Engineer: A lone tryptophan stands out in the site on this target, a TetR family transcriptional regulator. The target sequence is: MKFVSRKQKAASKMDSMEQTLETTKQENVTRILDAAERLFKHYGYTKTNVADIARDLGMSPANIYRFFSSKADIHQALARRMLEASQAVALENARRPVSATERIRDHFLQQHRITVETFLHENKVHEMVVIAIEEQWGAVQDHIEKMRVIVAGLIREGIETGEFREQNPDVAAECCCSSMVVLCHPQIVAECLVENRHSTPADIVEFVLHALK

The starting minibinder, 75 residues long, is: MDEFDAALELVKAGGDPDELAKFLHRLAMLTPNIYFGYGSFIAAYYIKVPKDPEKGIKVLKKFKKKYLEKKKKKS

Predicted starting complex, target first:
């Protein structure tokens, strides 16, 4: 009984080899971005070069250049990865089968927690973020708009369920997001963590939630 | 005089980098204009950390330009 020809077996072997090579390439890209993130956060973007990243990974600089043309390209890919991760968290939260009030509360507290966890370490992390905002303003602006649209959708749902008063959900979302800059902007959050404040993140979120009612 | 021009005059006047950065952060928190908000946060970073107020000025001007270009497209 013969169910696989020599030709089909050879083609299957080529597909398996190609998949392995692609997975290895993706693993190297991930390793490079992970190392770059650690080194940029610890030493600063300006003081880290491709040779430092290569050395951390046990790779040659030439091998890094097979995947990225420059430090700037590595940084751009890292910035995109960070924005996409934040967006994925927001979208997953927005799909939860709970009230609009709970999803809005959790949205801002989750985004605040991500900011805190990312920027627990010093002003060198801020250099990486500052340069990303400056160099990638279009992508940052698109990200801000995506987050506003998510919040606007949640407000609209809350209006439909009677949780929130009748109002323009796009305007309300803009007000909410603007008010929440204090919880979500890396530089502000980092300074707030070292200062005693009268309000907690939860207090600010509850204040904004009451404004919707 | 708009908020960008006010912030630019403040930075050009000089002073203690830490106090200047704190003030720019407060201005950024009070504005609904995300171009001024993010521009001011970045300018505050350059003033406070690398102690480079000239770079802070350049950033504020850059974001003012981005803001004015955005307004033209919407009108």
């Amino acid at each position: 009984m013969k169910f696989v020809s020599r030709k089909q077996k050879a083609a299957s072997k080529m597909d398996s080899m190609e998949q392995t090579l692609e997975t290895t390439k993706q693993e190297n890209v991930t390793r490079i971005l992970d190392a770059a993130e650690r080194l940029f956060k610890h030493y600063g973007y300006t003081k880290t070069n491709v040779a430092d990243i290569a050395r951390d990974l046990g790779m040659s600089p030439a091998n890094i250049y097979r995947f990225f043309s420059s430090k700037a390209d590595i940084h751009q890919a890292l910035a995109r990865r960070m924005l996409e991760a934040s967006q994925a968290v927001a979208l997953e939260n927005a799909r939860r089968p709970v009230s609009a009030t709970e999803r809005i509360r959790d949205h801002f507290l989750q985004q605040h927690r991500i900011t805190v966890e990312t920027f627990l370490h010093e002003n060198k992390v801020h250099e990486m973020v500052v340069i990303a905002i400056e160099e990638q303003w279009g992508a940052v602006q698109d990200h801000i708009e995506k987050m506003r649209v998510i919040v606007a959708g949640l407000i609209r749902e809350g209006i439909e369920t009677g949780e929130f008063r009748e109002q323009n959900p796009d305007v309300a979302a803009e007000c909410c997001c603007s008010s929440m800059v204090v919880l979500c902007h890396p530089q502000i959050v980092a300074e707030c963590l070292v200062e005693n404040r009268h309000s907690t993140p939860a207090d600010i979120v509850e204040f904004v939630l009451h404004a919707l009612k | 005089m708009d908020e960008f021009d006010a912030a630019l005059e403040l930075v050009k006047a000089g002073g203690d980098p830490d106090e200047l950065a704190k003030f720019l952060h407060r201005l950024a928190m009070l504005t609904p204009n995300i171009y001024f908000g993010y521009g001011s946060f970045i300018a505050a970073y350059y003033i406070k950390v690398p102690k480079d107020p000239e770079k802070g000025i350049k950033v504020l001007k850059k974001f003012k330009k981005k803001y004015l270009e955005k307004k033209k497209k919407k009108s």

Analyst: That tryptophan is W137. Every target residue we discuss is numbered above 100, so the lower numbers belong to the binder. All structures and outcomes here are computed predictions, with nothing measured in an assay. Each mutant is compared with the parent sequence, meaning the best design so far.

Engineer: What comes of H25->Y in the binder's second helix, together with Y45->R in its third?

Analyst: That mutant is inferior by the score. Neither it nor the starting design has a reliable placement on the target, so contacts cannot explain the difference.

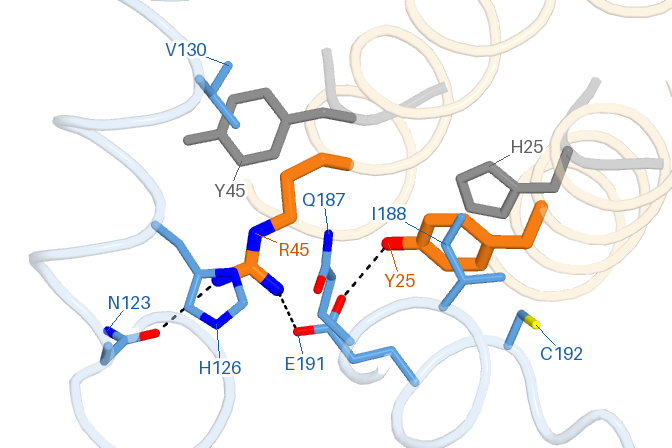
H25->Y and Y45->R near target H126, V130, Q187 and E191, with old side chains gray, new ones orange and target residues blue. Here and below, any dashes link polar atoms that lie close in one sampled model; the discussion ignores those that don't recur across predictions.

Engineer: And G37->A with Y38->R, both in the third helix?

Analyst: Also inferior by the score. The replacements add a methyl group and exchange a ring for a positive charge, but the binder's position is still too uncertain to interpret either.

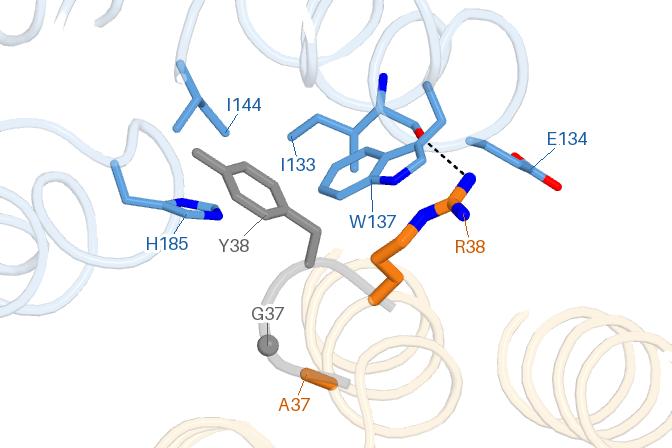
G37->A and Y38->R with target I133, E134, W137, I144 and H185.

Engineer: What about I42->V, in the same helix?

Analyst: By the score it is far superior, and it becomes the parent sequence. The binder now takes a well-defined position, with V42 against target V130 and I133. Valine keeps isoleucine's branched, nonpolar character with one carbon fewer, which suggests that this hydrophobic patch offers little room.

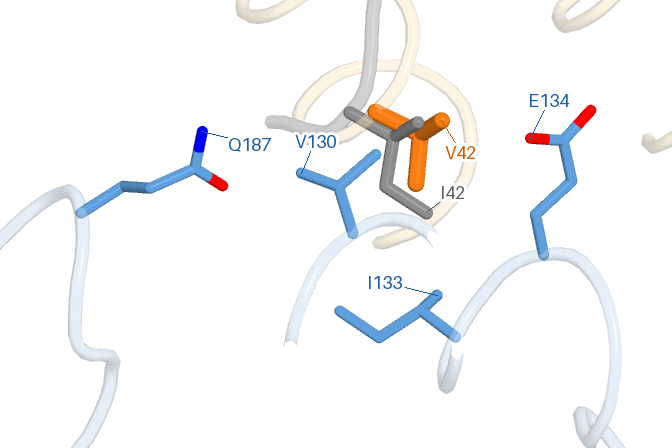
I42->V beside target V130, I133, E134 and Q187.

Engineer: How does Y45->L with Y46->E fare?

Analyst: It is far inferior by the score. In the parent sequence, Y45 lies against target H126, E127 and V130, while Y46 touches V130 and hydrogen-bonds to E134. The mutant has no dependable placement. Losing both rings may uncover V130, and glutamate may repel E134, but the two effects cannot be separated here.

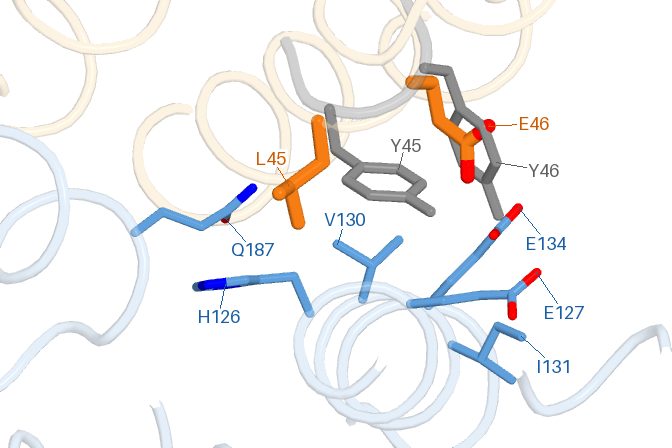
Y45->L and Y46->E laid onto the parent's pose, near target H126, E127, V130 and E134.

Engineer: Suppose F41->N is paired with F63->I, in the fourth helix.

Analyst: The pair is far inferior by the score. F41 normally meets target H185 and I188, and F63 rests on I133, E134 and W137. With both replaced, the docking becomes uncertain. A small polar amide and a shorter aliphatic group probably cover these surfaces less well than two rings.

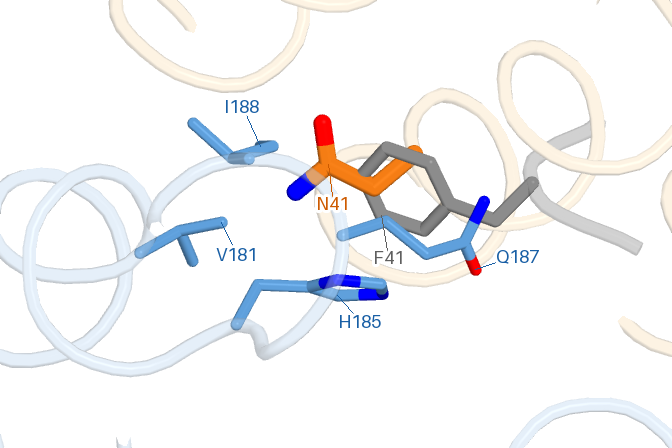
F41->N with target V181, H185, Q187 and I188.

Engineer: What does Y45->V do alone?

Analyst: It leaves the design far inferior by the score. This one replacement removes the ring lying across target H126, E127 and V130, and is enough to unsettle the modelled complex. Hydrophobicity alone seems insufficient at 45, where tyrosine's reach and flat face may matter.

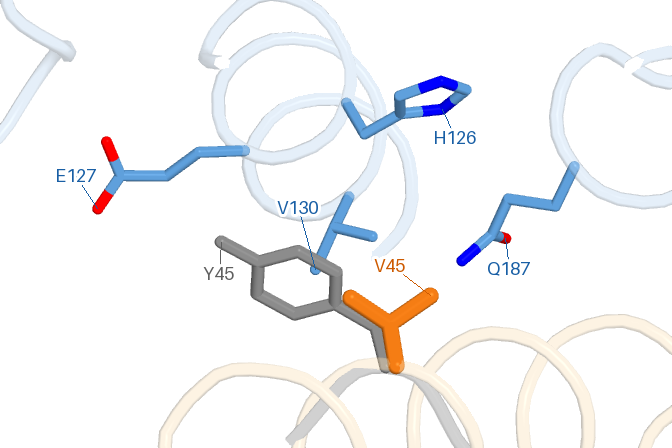
Y45->V overlaid on the parent's pose, beside target H126, E127, V130 and Q187.

Engineer: And K48->H, further along the third helix?

Analyst: Inferior by the score. K48 only grazes target E191, and H48 makes no consistent contact. A weak attraction between opposite charges may be lost, though so marginal a contact explains little.

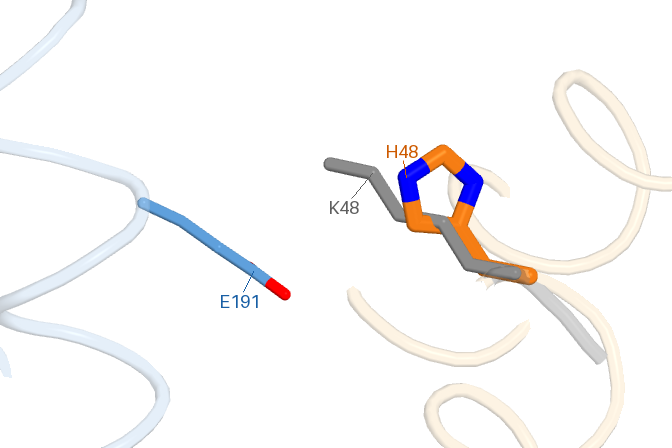
K48->H and target E191.

Engineer: What happens with Y35->I plus Y38->G?

Analyst: This mutant comes out inferior by the score. I35 still meets target W137 but lacks tyrosine's hydrogen bond to Q141. Y38 fits against I133, W137 and I144, whereas glycine just brushes the first two. Elsewhere, binder K62 loses its packing and salt bridge with E134, while Y46 gains packing there. Glycine probably leaves a gap and may loosen the helix, but either replacement could contribute.

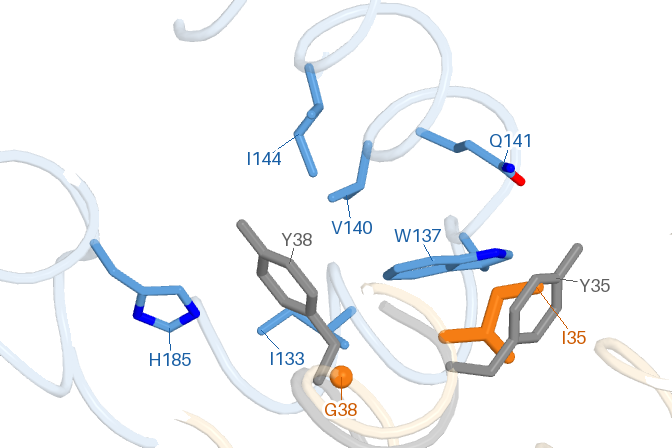
Y35->I and Y38->G among target I133, W137, Q141 and I144.

Engineer: How about Y38->A by itself?

Analyst: By the score, that is inferior too. Alanine keeps contact with target W137 but cannot reach I133 or I144. Other binder residues adjust: H25 picks up Q187, F41 trades I188 for I133, and K62 stops resting on E134. Since alanine suits helices, lost side-chain bulk is the likelier cause.

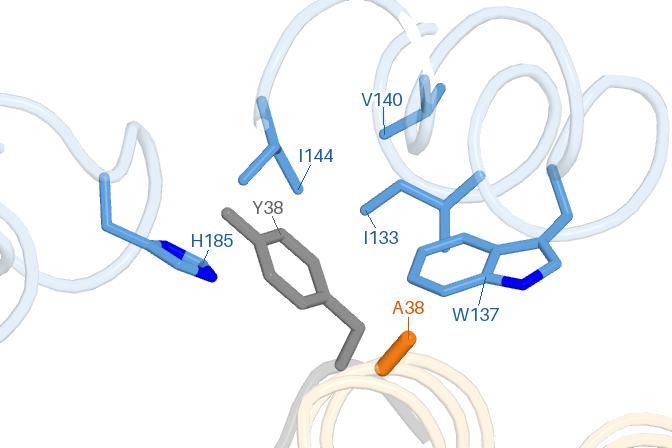
Y38->A near target I133, W137, V140 and I144.

Engineer: Take F41->Y together with K66->L, in the fourth helix.

Analyst: That combination is far superior by the score, and both replacements join V42 in the parent sequence. Where F41 touches target H185 and I188, Y41 hydrogen-bonds to H126 and nestles among H126, V130, I133, H185, P186 and Q187. L66 meets W137 as lysine does, but without the charge. Binder H25 also gains contact with Q187, and K62 exchanges its salt bridge with E134 for a hydrogen bond to that residue's backbone. The new hydroxyl plausibly anchors the ring, and leucine should suit tryptophan's face, so neither can take sole credit.

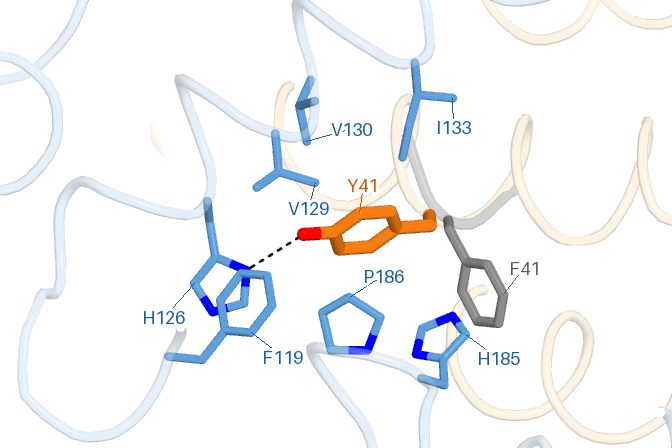
F41->Y among target H126, V130, I133, H185 and P186.

Engineer: What if Y41->F is combined with V42->D?

Analyst: The result is far inferior by the score, and the binder has no trustworthy position. Phenylalanine cannot hydrogen-bond to target H126, and aspartate puts a negative charge where valine meets V130, I133 and the acidic E134. An earlier parent docks convincingly with F41, so I suspect the aspartate more, though it is not isolated.

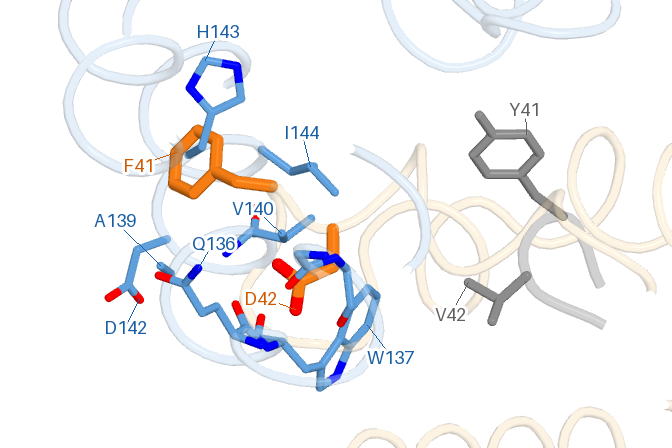
Y41->F and V42->D laid onto the parent's pose, with target I133, W137, V140 and I144.

Engineer: Where does Y45->H with F63->Y land?

Analyst: Far inferior by the score. The parent sequence sets Y45 against target H126, E127 and V130, and F63 against I133 and W137, while the mutant's placement is unresolved. Histidine may be too small or polar, or the added hydroxyl at 63 may lack room. Keeping a ring at both positions is evidently not enough.

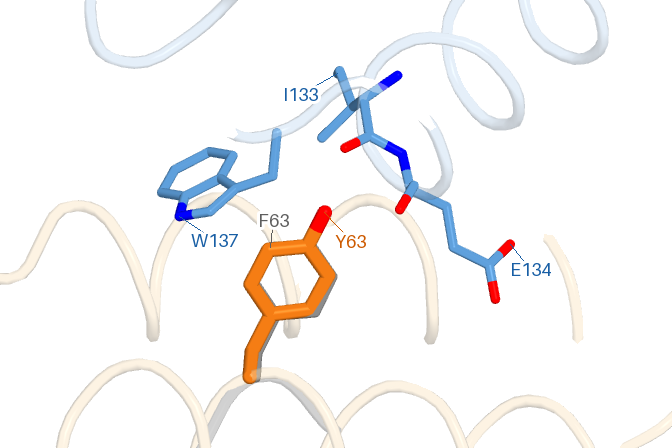
F63->Y overlaid on the parent's pose, near target I133, E134 and W137.

Engineer: And Y38->F alongside Y45->E?

Analyst: By the score this is far inferior, with no settled arrangement to inspect. Phenylalanine could in principle preserve Y38's packing with target I133, W137 and I144. Glutamate at 45 removes a ring and brings a like charge toward E127. That fits the other results at 45, but F38 may share the blame.

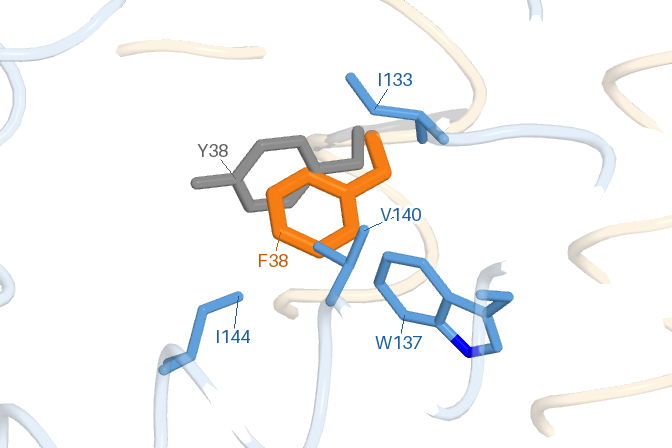
Y38->F placed on the parent's pose, beside target I133, W137, V140 and I144.

Engineer: What is the outcome for Y35->R with Y46->E?

Analyst: It ranks as far inferior by the score. In the parent sequence, Y35 leans on target W137 and hydrogen-bonds to Q141, and Y46 does likewise with V130 and E134. The mutant cannot be placed reliably. Both mutants carrying E46 fare badly, consistent with repulsion from E134, although each has a second replacement.

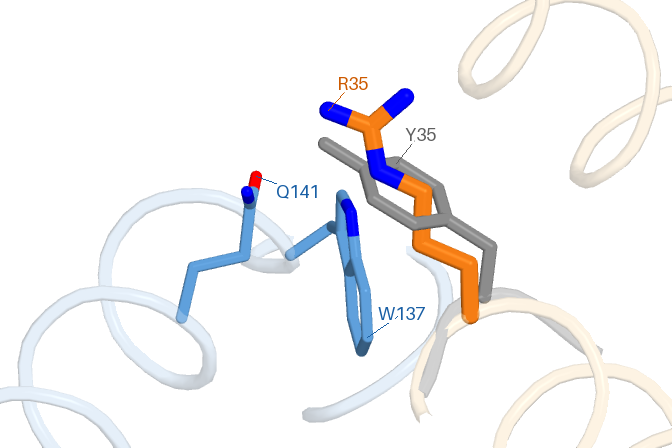
Y35->R laid onto the parent's pose, with target W137 and Q141.

Engineer: How does Y35->E do with K55->R, in the fourth helix?

Analyst: It is superior by the score, and both replacements are kept. E35 preserves the contact with target W137 and the hydrogen bond to Q141, so those do not require a ring. R55 retains lysine's salt bridge to E134. Elsewhere, binder H25 gains packing with E191, and Y38 with H185. Since the replaced positions keep their partners, the contacts do not reveal which replacement helps.

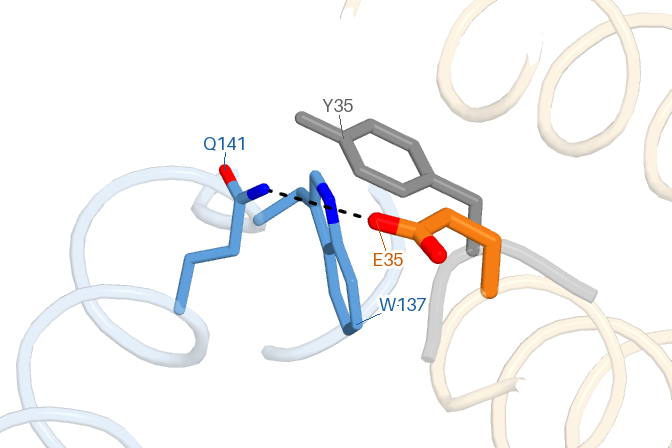
Y35->E beside target W137 and Q141.

Engineer: Which design is best overall?

Analyst: That last mutant, which carries Y35->E, F41->Y, I42->V, K55->R and K66->L. It is far superior to the start by the score, and its interface is predicted with confidence. Its sequence is: MDEFDAALELVKAGGDPDELAKFLHRLAMLTPNIEFGYGSYVAAYYIKVPKDPERGIKVLKKFKKLYLEKKKKKS

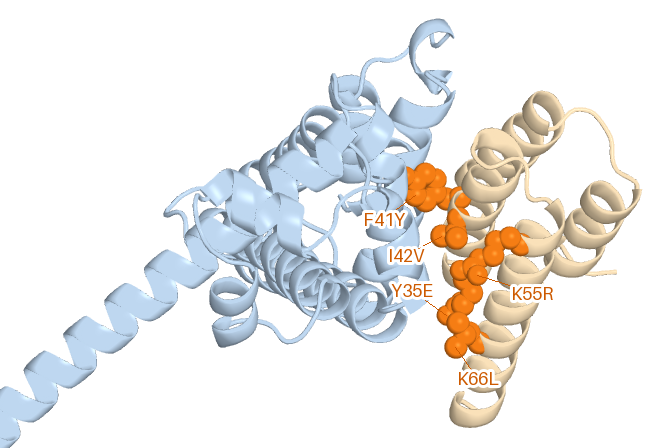
The whole final complex, with the target pale blue, the binder pale orange and side chains that differ from the start as orange spheres.

Engineer: So what does this target want from a binder?

Analyst: The predictions favor a third helix that surrounds one compact nonpolar residue with aromatic rings. Valine at 42 fits target V130 and I133. Tyrosine at 45 covers H126, E127 and V130, and tyrosine at 38 spans I133, W137 and I144. Single replacements support those three choices. Tyrosine at 41, hydrogen-bonded to H126, is favored in combination with leucine at 66.

Around that core, the modelled binder lines target W137 with I34, F63 and L66. It offers hydrogen bonds from E35 to Q141 and from H25 to Q187 and E191, and it meets E134 with Y46, K62 and a positive charge at 55.

The predictions disfavor extra bulk at 42, small side chains at 38, histidine at 48 and giving up tyrosine at 45. Less certainly, because the evidence comes from paired replacements, they argue for keeping phenylalanine at 63 and avoiding acidic residues at 42, 45 and 46, near the target's E127 and E134.